# Residue replacements in a minibinder against ribosomal protein L12

The target was the 50S ribosomal protein L12 from Agrococcus.

Target sequence: MTSEMDAAVAAAVAPLQQRIATLEQQLDWLFVQQGYQAPNGTIAAPATPPWPYPVSPAVVDLLREGRQIEAIKQTRAETGAGLAEAKELCDRTRAMLDAGV

Starting minibinder: SRRRRRRRFALADGAEVEFDDEEYQEAFDRLEFGMAETYRRRGMSPEERFAFEASLSDEELMLLIVSFVHARRTGDRRAFERVLERRIRAA

Co-folded model of the target and the binder:
């Protein structure tokens, strides 16, 4: 086997390795968002507790104030979601807040 | 409970709609579905629909929701479609 063959293999593998690393990080993020440990260890354990809500702190503040339409519009601005999806996110968040999370 | 308290809202044509929070929230949940026929008839792309919905003020969105409560309760969509069409033309 020549060094040129080794270099060609390494060049072909590198994009796949980058893709795998990206997918592992995305999977870890999904698990952490659900309150589970990151299965691939790509996310360092932060000193602060994870944010449990599917919406931003700004949206949570609006929901706590009872400003539902503004919270939905802010969620759309932040995520690009449509009205139905943004409302679902806000409703889920409101349910979590009501449950003491 | 406070969620069962009924509210009244006057539509632009002078009609009043009375509703509780449950009716309001259910109409809101189904609002995009309720607008879909109008969007289709006007040939609006997904991008145009998204931009239109993003352009609504709080008051305009509330008017659409309440008009849709009326449409769902009575089966008469004319007031809802009038409000929706007028706002689409203005956007």
């Amino acid at each position: 086997m020549t060094s040129e063959m080794d270099a060609a293999v390494a060049a072909a593998v590198a994009p796949l390795q980058q893709r795998i690393a990206t997918l592992e990080q995305q999977l870890d993020w999904l698990f952490v968002q659900q309150g589970y440990q990151a299965p691939n260890g790509t996310i360092a354990a932060p000193a602060t507790p994870p944010w449990p809500y599917p919406v931003s702190p700004a949206v949570v503040d609006l929901l706590r104030e009872g400003r539902q339409i503004e919270a939905i519009k802010q969620t759309r601005a932040e995520t690009g979601a449509g009205l139905a999806e943004a409302k679902e996110l806000c409703d889920r968040t409101r349910a979590m807040l009501d449950a003491g999370v | 409970s406070r969620r069962r308290r009924r509210r009244r809202f006057a539509l632009a044509d002078g009609a009043e709609v009375e509703f509780d929070d449950e009716e309001y929230q259910e109409a809101f949940d189904r609002l995009e579905f309720g607008m879909a026929e109008t969007y289709r008839r006007r040939g609006m792309s997904p991008e145009e629909r998204f931009a239109f919905e993003a352009s609504l003020s709080d008051e305009e969105l509330m008017l659409l929701i309440v008009s849709f409560v009326h449409a769902r309760r009575t089966g008469d969509r004319r007031a809802f479609e009038r409000v929706l069409e007028r706002r689409i033309r203005a956007a």

All structures and binding effects described here were inferred by computation, not observed in experiments.

## Round 1: E32W

Binder E32, in helix 1, hydrogen-bonded to the backbone of target L83 and A84 and rested against L83. Tryptophan made a much poorer predicted binder, with no reliable placement on the target. Its bulky ring probably could not replace a carboxylate accepting backbone hydrogen bonds.

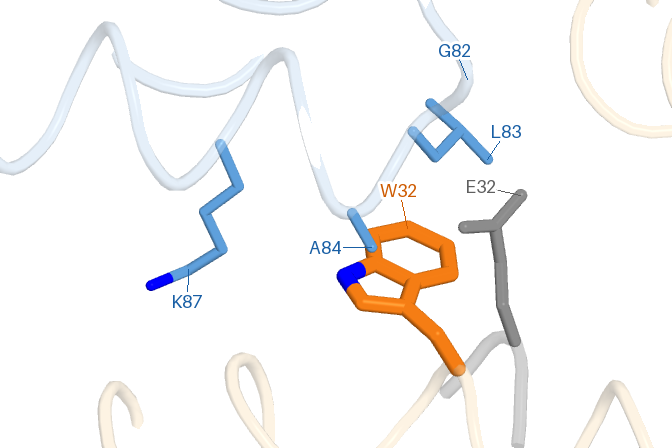
E32W beside target G82, L83, A84 and K87, with the old side chain gray, the new one orange and target residues blue. These views use one predicted model apiece and draw its polar contacts as dashes; only those that persist from model to model count as bonds in the text.

## Round 2: Q25T

Binder Q25, in helix 1, hydrogen-bonded to target Q68 and K87. The threonine variant was a far poorer predicted binder and lacked a dependable pose. Threonine may have been too short to bridge both partners.

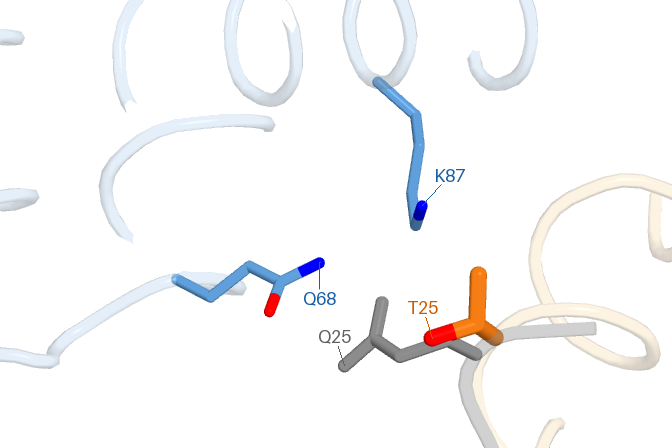
Q25T with target Q68 and K87.

## Round 3: E53V/M62P

Binder E53, in helix 2, touched target L83 and hydrogen-bonded through its backbone to R76; binder M62, in helix 3, lay against target I69. Replacing both gave a much poorer predicted binder whose placement was uncertain. Proline may have disrupted helix 3, though neither replacement was tested alone.

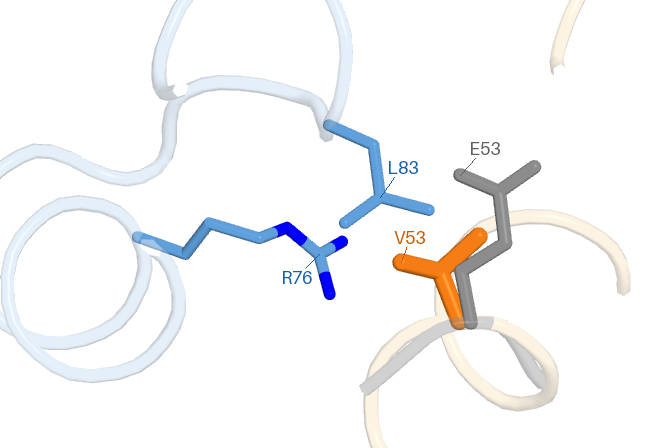
E53V overlaid on the baseline pose, with target R76 and L83.

## Round 4: D29E/L56H

Binder D29, in helix 1, formed a salt bridge with target K87 near the like-charged D91. The backbone of binder loop residue L56 hydrogen-bonded to target K73. This variant was a far poorer predicted binder. No trustworthy complex emerged, leaving the cause unclear.

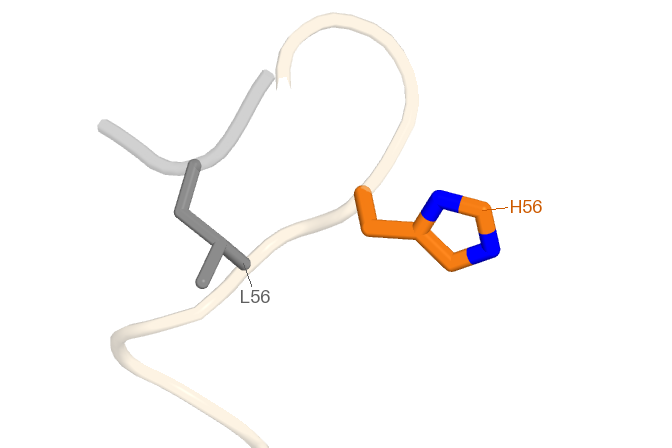
L56H overlaid on the baseline pose, with no target residue close enough to draw.

## Round 5: E53W

Tryptophan replaced binder E53, which contacted target R76 and L83. The result was a much poorer predicted binder without a settled pose. Added bulk, or lost negative charge near the target's arginine, could have been responsible.

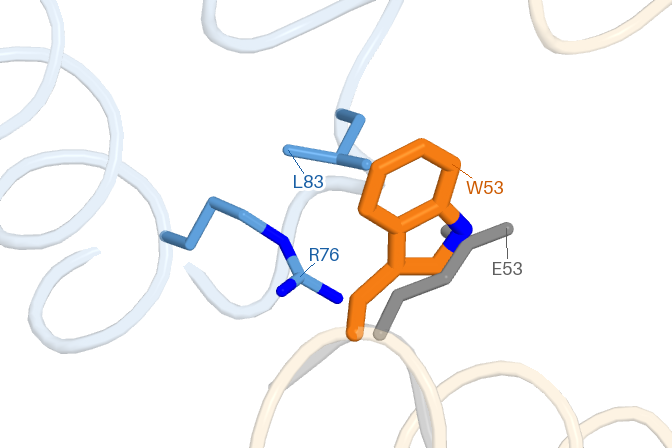
E53W overlaid on the baseline pose, beside target R76 and L83.

## Round 6: L56K/D58R

Binder L56 hydrogen-bonded to target K73. Binder D58, in helix 3, salt-bridged that lysine, touched target I69 and sat near E70. Two basic replacements produced a far poorer predicted binder that could not be placed reliably. Repulsion from target K73 was a plausible cause.

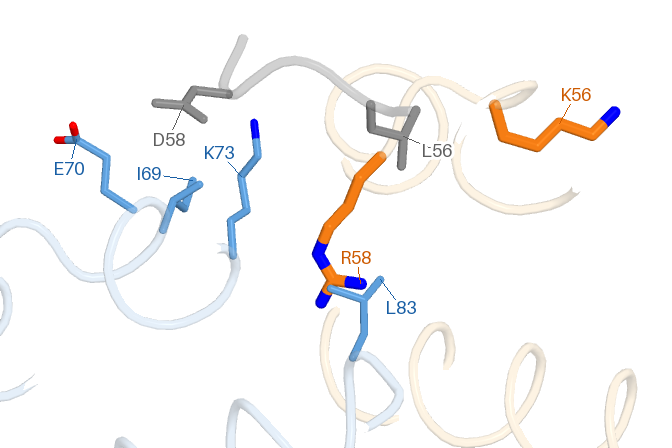
L56K/D58R overlaid on the baseline pose, with target I69, E70, K73 and L83.

## Round 7: F50S/L61F

Binder F50, in helix 2, lay across target R76, G80 and G82, its backbone hydrogen-bonding to R76. Binder L61, in helix 3, touched target I69 and L83. The pair of replacements gave a poorer predicted binder.

The pose shifted: S50 met target G66, F61 contacted target I69, I72, L83 and K87, and binder F28 reached target L83. Binder E53 lost its hold on target R76 and L83. The extra packing apparently did not compensate for the contacts helix 2 gave up.

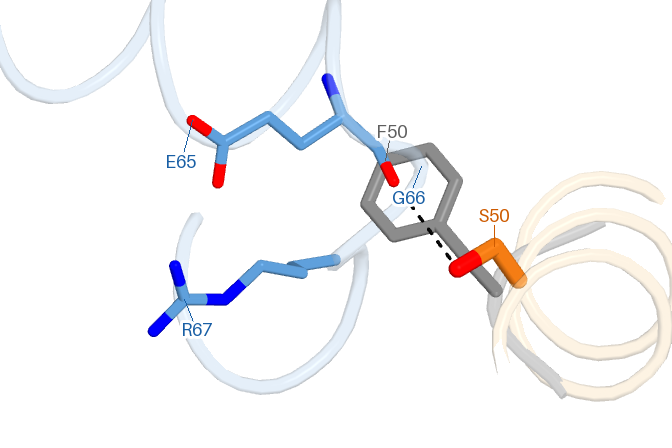
F50S near target E65, G66 and R67, with the old binder overlaid on the new pose.

## Round 8: E53K/D58K

Lysines replaced binder E53 and D58, which neighbored target R76 and K73, respectively. The design was a much poorer predicted binder, with no well-defined complex. Both reversals put positive charge near basic target residues, probably causing repulsion.

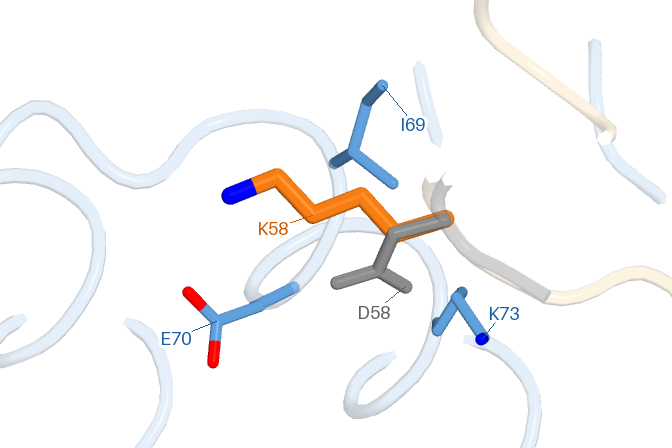
D58K overlaid on the baseline pose, with target I69, E70 and K73.

## Round 9: F50Q/L61R

Binder F50 covered target R76, G80 and G82, while binder L61 met target I69 and L83. Polar replacements yielded a far poorer predicted binder of uncertain orientation. Losing two hydrophobic side chains likely undermined packing, though their separate effects were unknown.

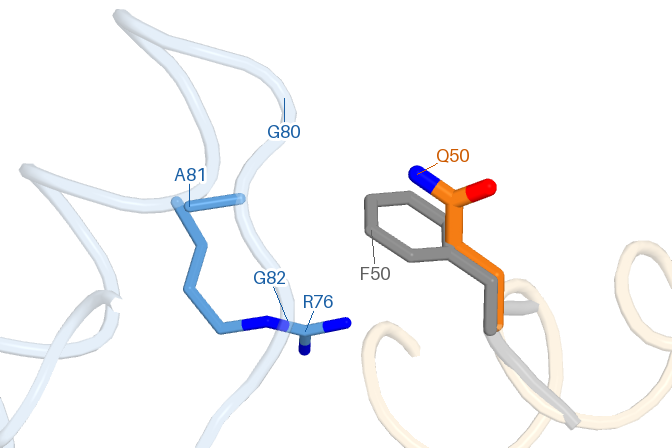
F50Q overlaid on the baseline pose, with target R76, G80, A81 and G82.

## Round 10: D21E/D58S

Binder D21, in helix 1, had no consistent target contact; binder D58 touched target I69 and paired with K73, close to acidic E70. This variant was a better predicted binder and replaced the starting design as the baseline.

E21 still had no steady partner, and S58 only grazed target I69, E70 and K73. Binder D29 lost its packing against target K87, and binder E32 its hydrogen bond to target L83. Relieving repulsion from target E70 may have outweighed these losses and the missing salt bridge, although D21E could also have contributed.

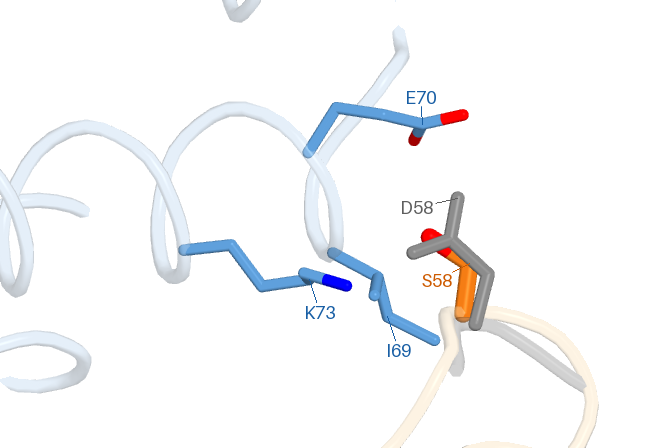
D58S with target I69, E70 and K73.

## Round 11: D29R/E32P

In the new baseline, binder D29 salt-bridged target K87, and binder E32 touched target L83 and hydrogen-bonded to the A84 backbone. Changing both made a much poorer predicted binder. R29 scarcely reached target K87, and P32 merely rested on target A84. Both polar links were gone, and proline may also have distorted helix 1.

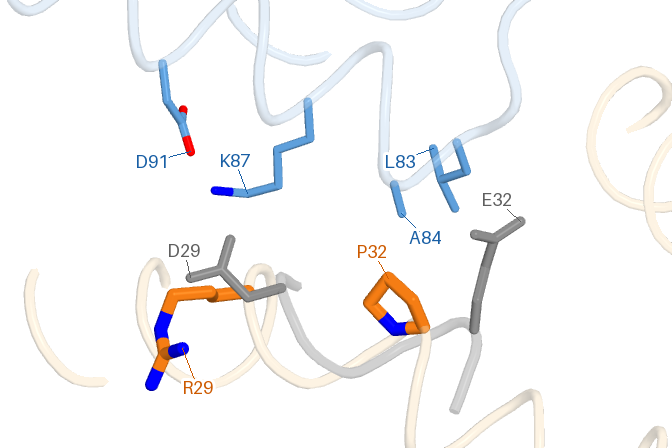
D29R/E32P with target L83, A84, K87 and D91.

## Round 12: F28L

Binder F28, in helix 1, nestled among target Q68, I69, I72, L83 and K87. With leucine, the design was a far poorer predicted binder. L28 retained only target K87, suggesting that this patch needed the ring's size as well as its hydrophobicity.

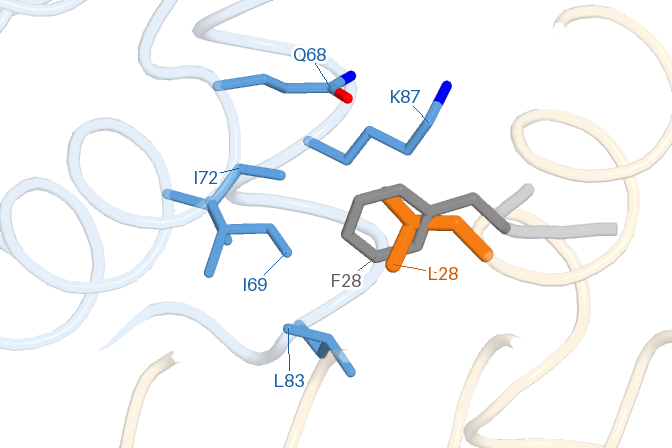
F28L with target Q68, I69, I72, L83 and K87.

## Round 13: E32L

Leucine replaced binder E32, the partner of target L83 and the A84 backbone. A much poorer predicted binder resulted. L32 hardly met either residue. Binder F28 lost target I69, and binder F50 traded packing against target R76 and G80 for A81. As with tryptophan and proline, the missing carboxylate was a likely cause.

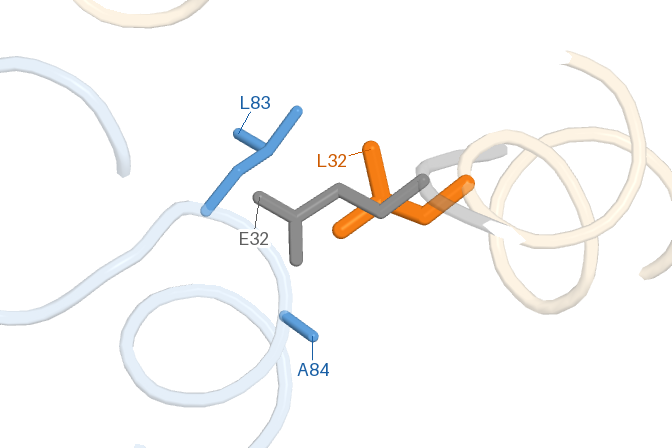
E32L with target L83 and A84.

## Round 14: E53I/M62K

The backbone of binder E53 hydrogen-bonded to target R76, while binder M62 now only brushed target I69. The double replacement was a far poorer predicted binder, lacking a credible pose. Every variant that removed E53 had fared badly, hinting that an acid suited this site, but K62 might also have hurt.

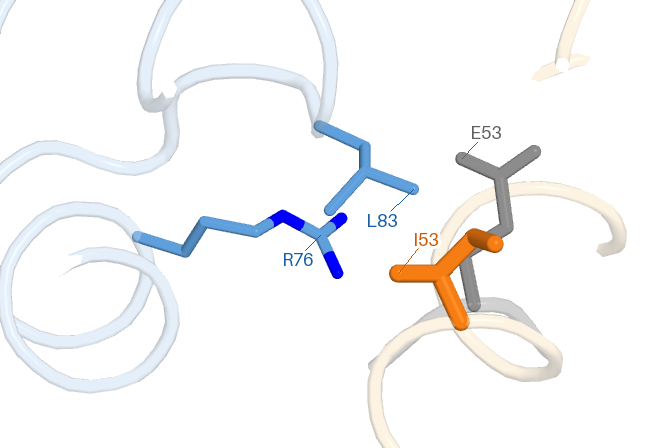
E53I overlaid on the baseline pose, with target R76 and L83.

## Round 15: D29S

Binder D29 paired with target K87 but lay near target D91. Serine gave a better predicted binder and joined D21E/D58S in the baseline.

S29 both hydrogen-bonded to and packed against target K87. Binder E32 regained its bond to the target L83 backbone, and binder E53 gained a salt bridge with target R76. A small neutral side chain probably kept the lysine engaged without repelling target D91.

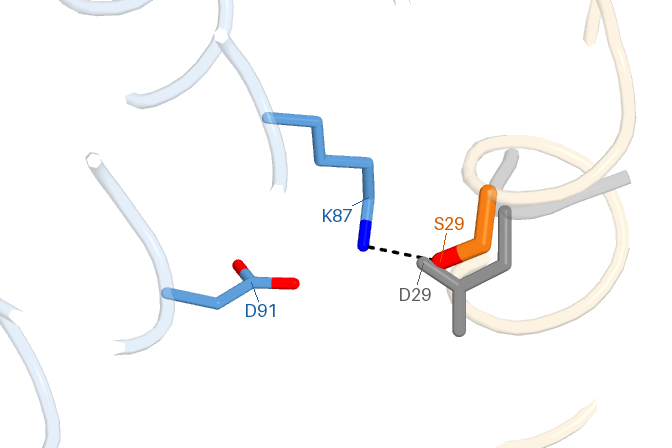
D29S with target K87 and D91.

## Round 16: Y24A/S57W

Binder Y24, in helix 1, skimmed target Q68 and I69, and binder loop residue S57 lightly touched target K73. Replacing them produced a much poorer predicted binder with no dependable placement. Such faint contacts did not explain so large a loss.

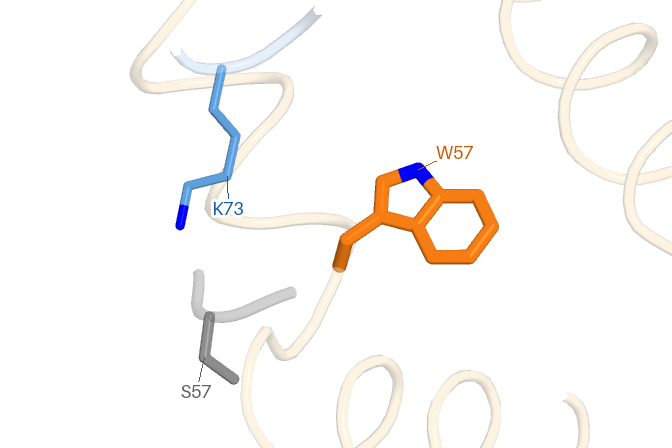
S57W overlaid on the baseline pose, with target K73.

## Round 17: A54D/S58V

Binder A54, in helix 2, made only glancing contact with target R76, as did binder S58 with target I69, E70 and K73. The variant was a better predicted binder and became the baseline.

The D54 backbone hydrogen-bonded to target K73, and V58 packed against target I69 and E70. Valine plausibly added packing without charge repulsion, while aspartate may have complemented the basic surface nearby. Neither effect was isolated.

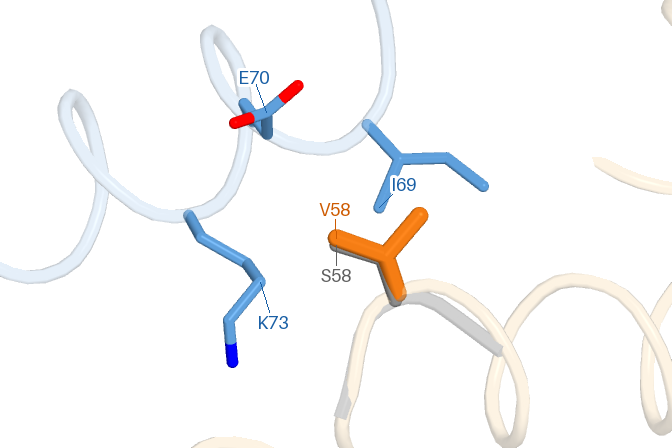
S58V with target I69, E70 and K73.

## Final design: D21E/D29S/A54D/D58V

The best design was a far better predicted binder than the starting one, and its interface was modelled with confidence.

Final sequence: SRRRRRRRFALADGAEVEFDEEEYQEAFSRLEFGMAETYRRRGMSPEERFAFEDSLSVEELMLLIVSFVHARRTGDRRAFERVLERRIRAA

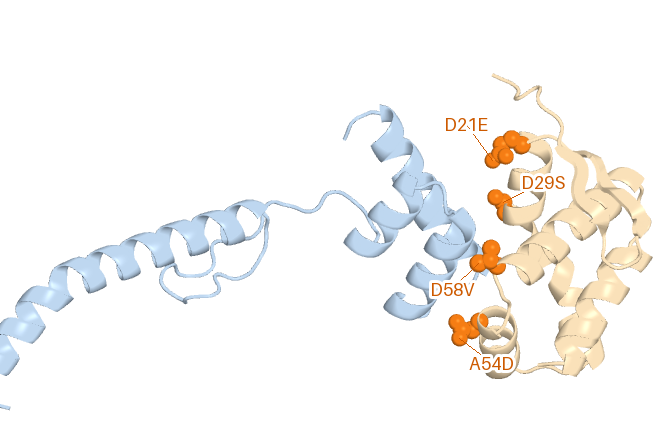
The final complex, with the target pale blue, the binder pale orange and side chains differing from the start as orange spheres.

## What this target wanted from a binder

On binder helix 1, the predictions favored a long polar Q25 bridging target Q68 and K87, an aromatic F28 against target I69 and I72, and an acidic E32 meeting the target backbone at L83 and A84. Single replacements at each were very costly. Hydrophobic F50 and L61 and acidic E53 also appeared to carry the binder's interface, although F50 and L61 were only changed together.

Where the target presented opposite charges side by side, the predictions favored small neutral binder residues: serine at 29, facing target K87 and D91, and valine at 58, facing target I69, E70 and K73, the latter tested only alongside A54D. They disfavored variants that put positive charge near target K73, R76 or K87, proline in interface helices, or tryptophan in place of binder E32 or E53.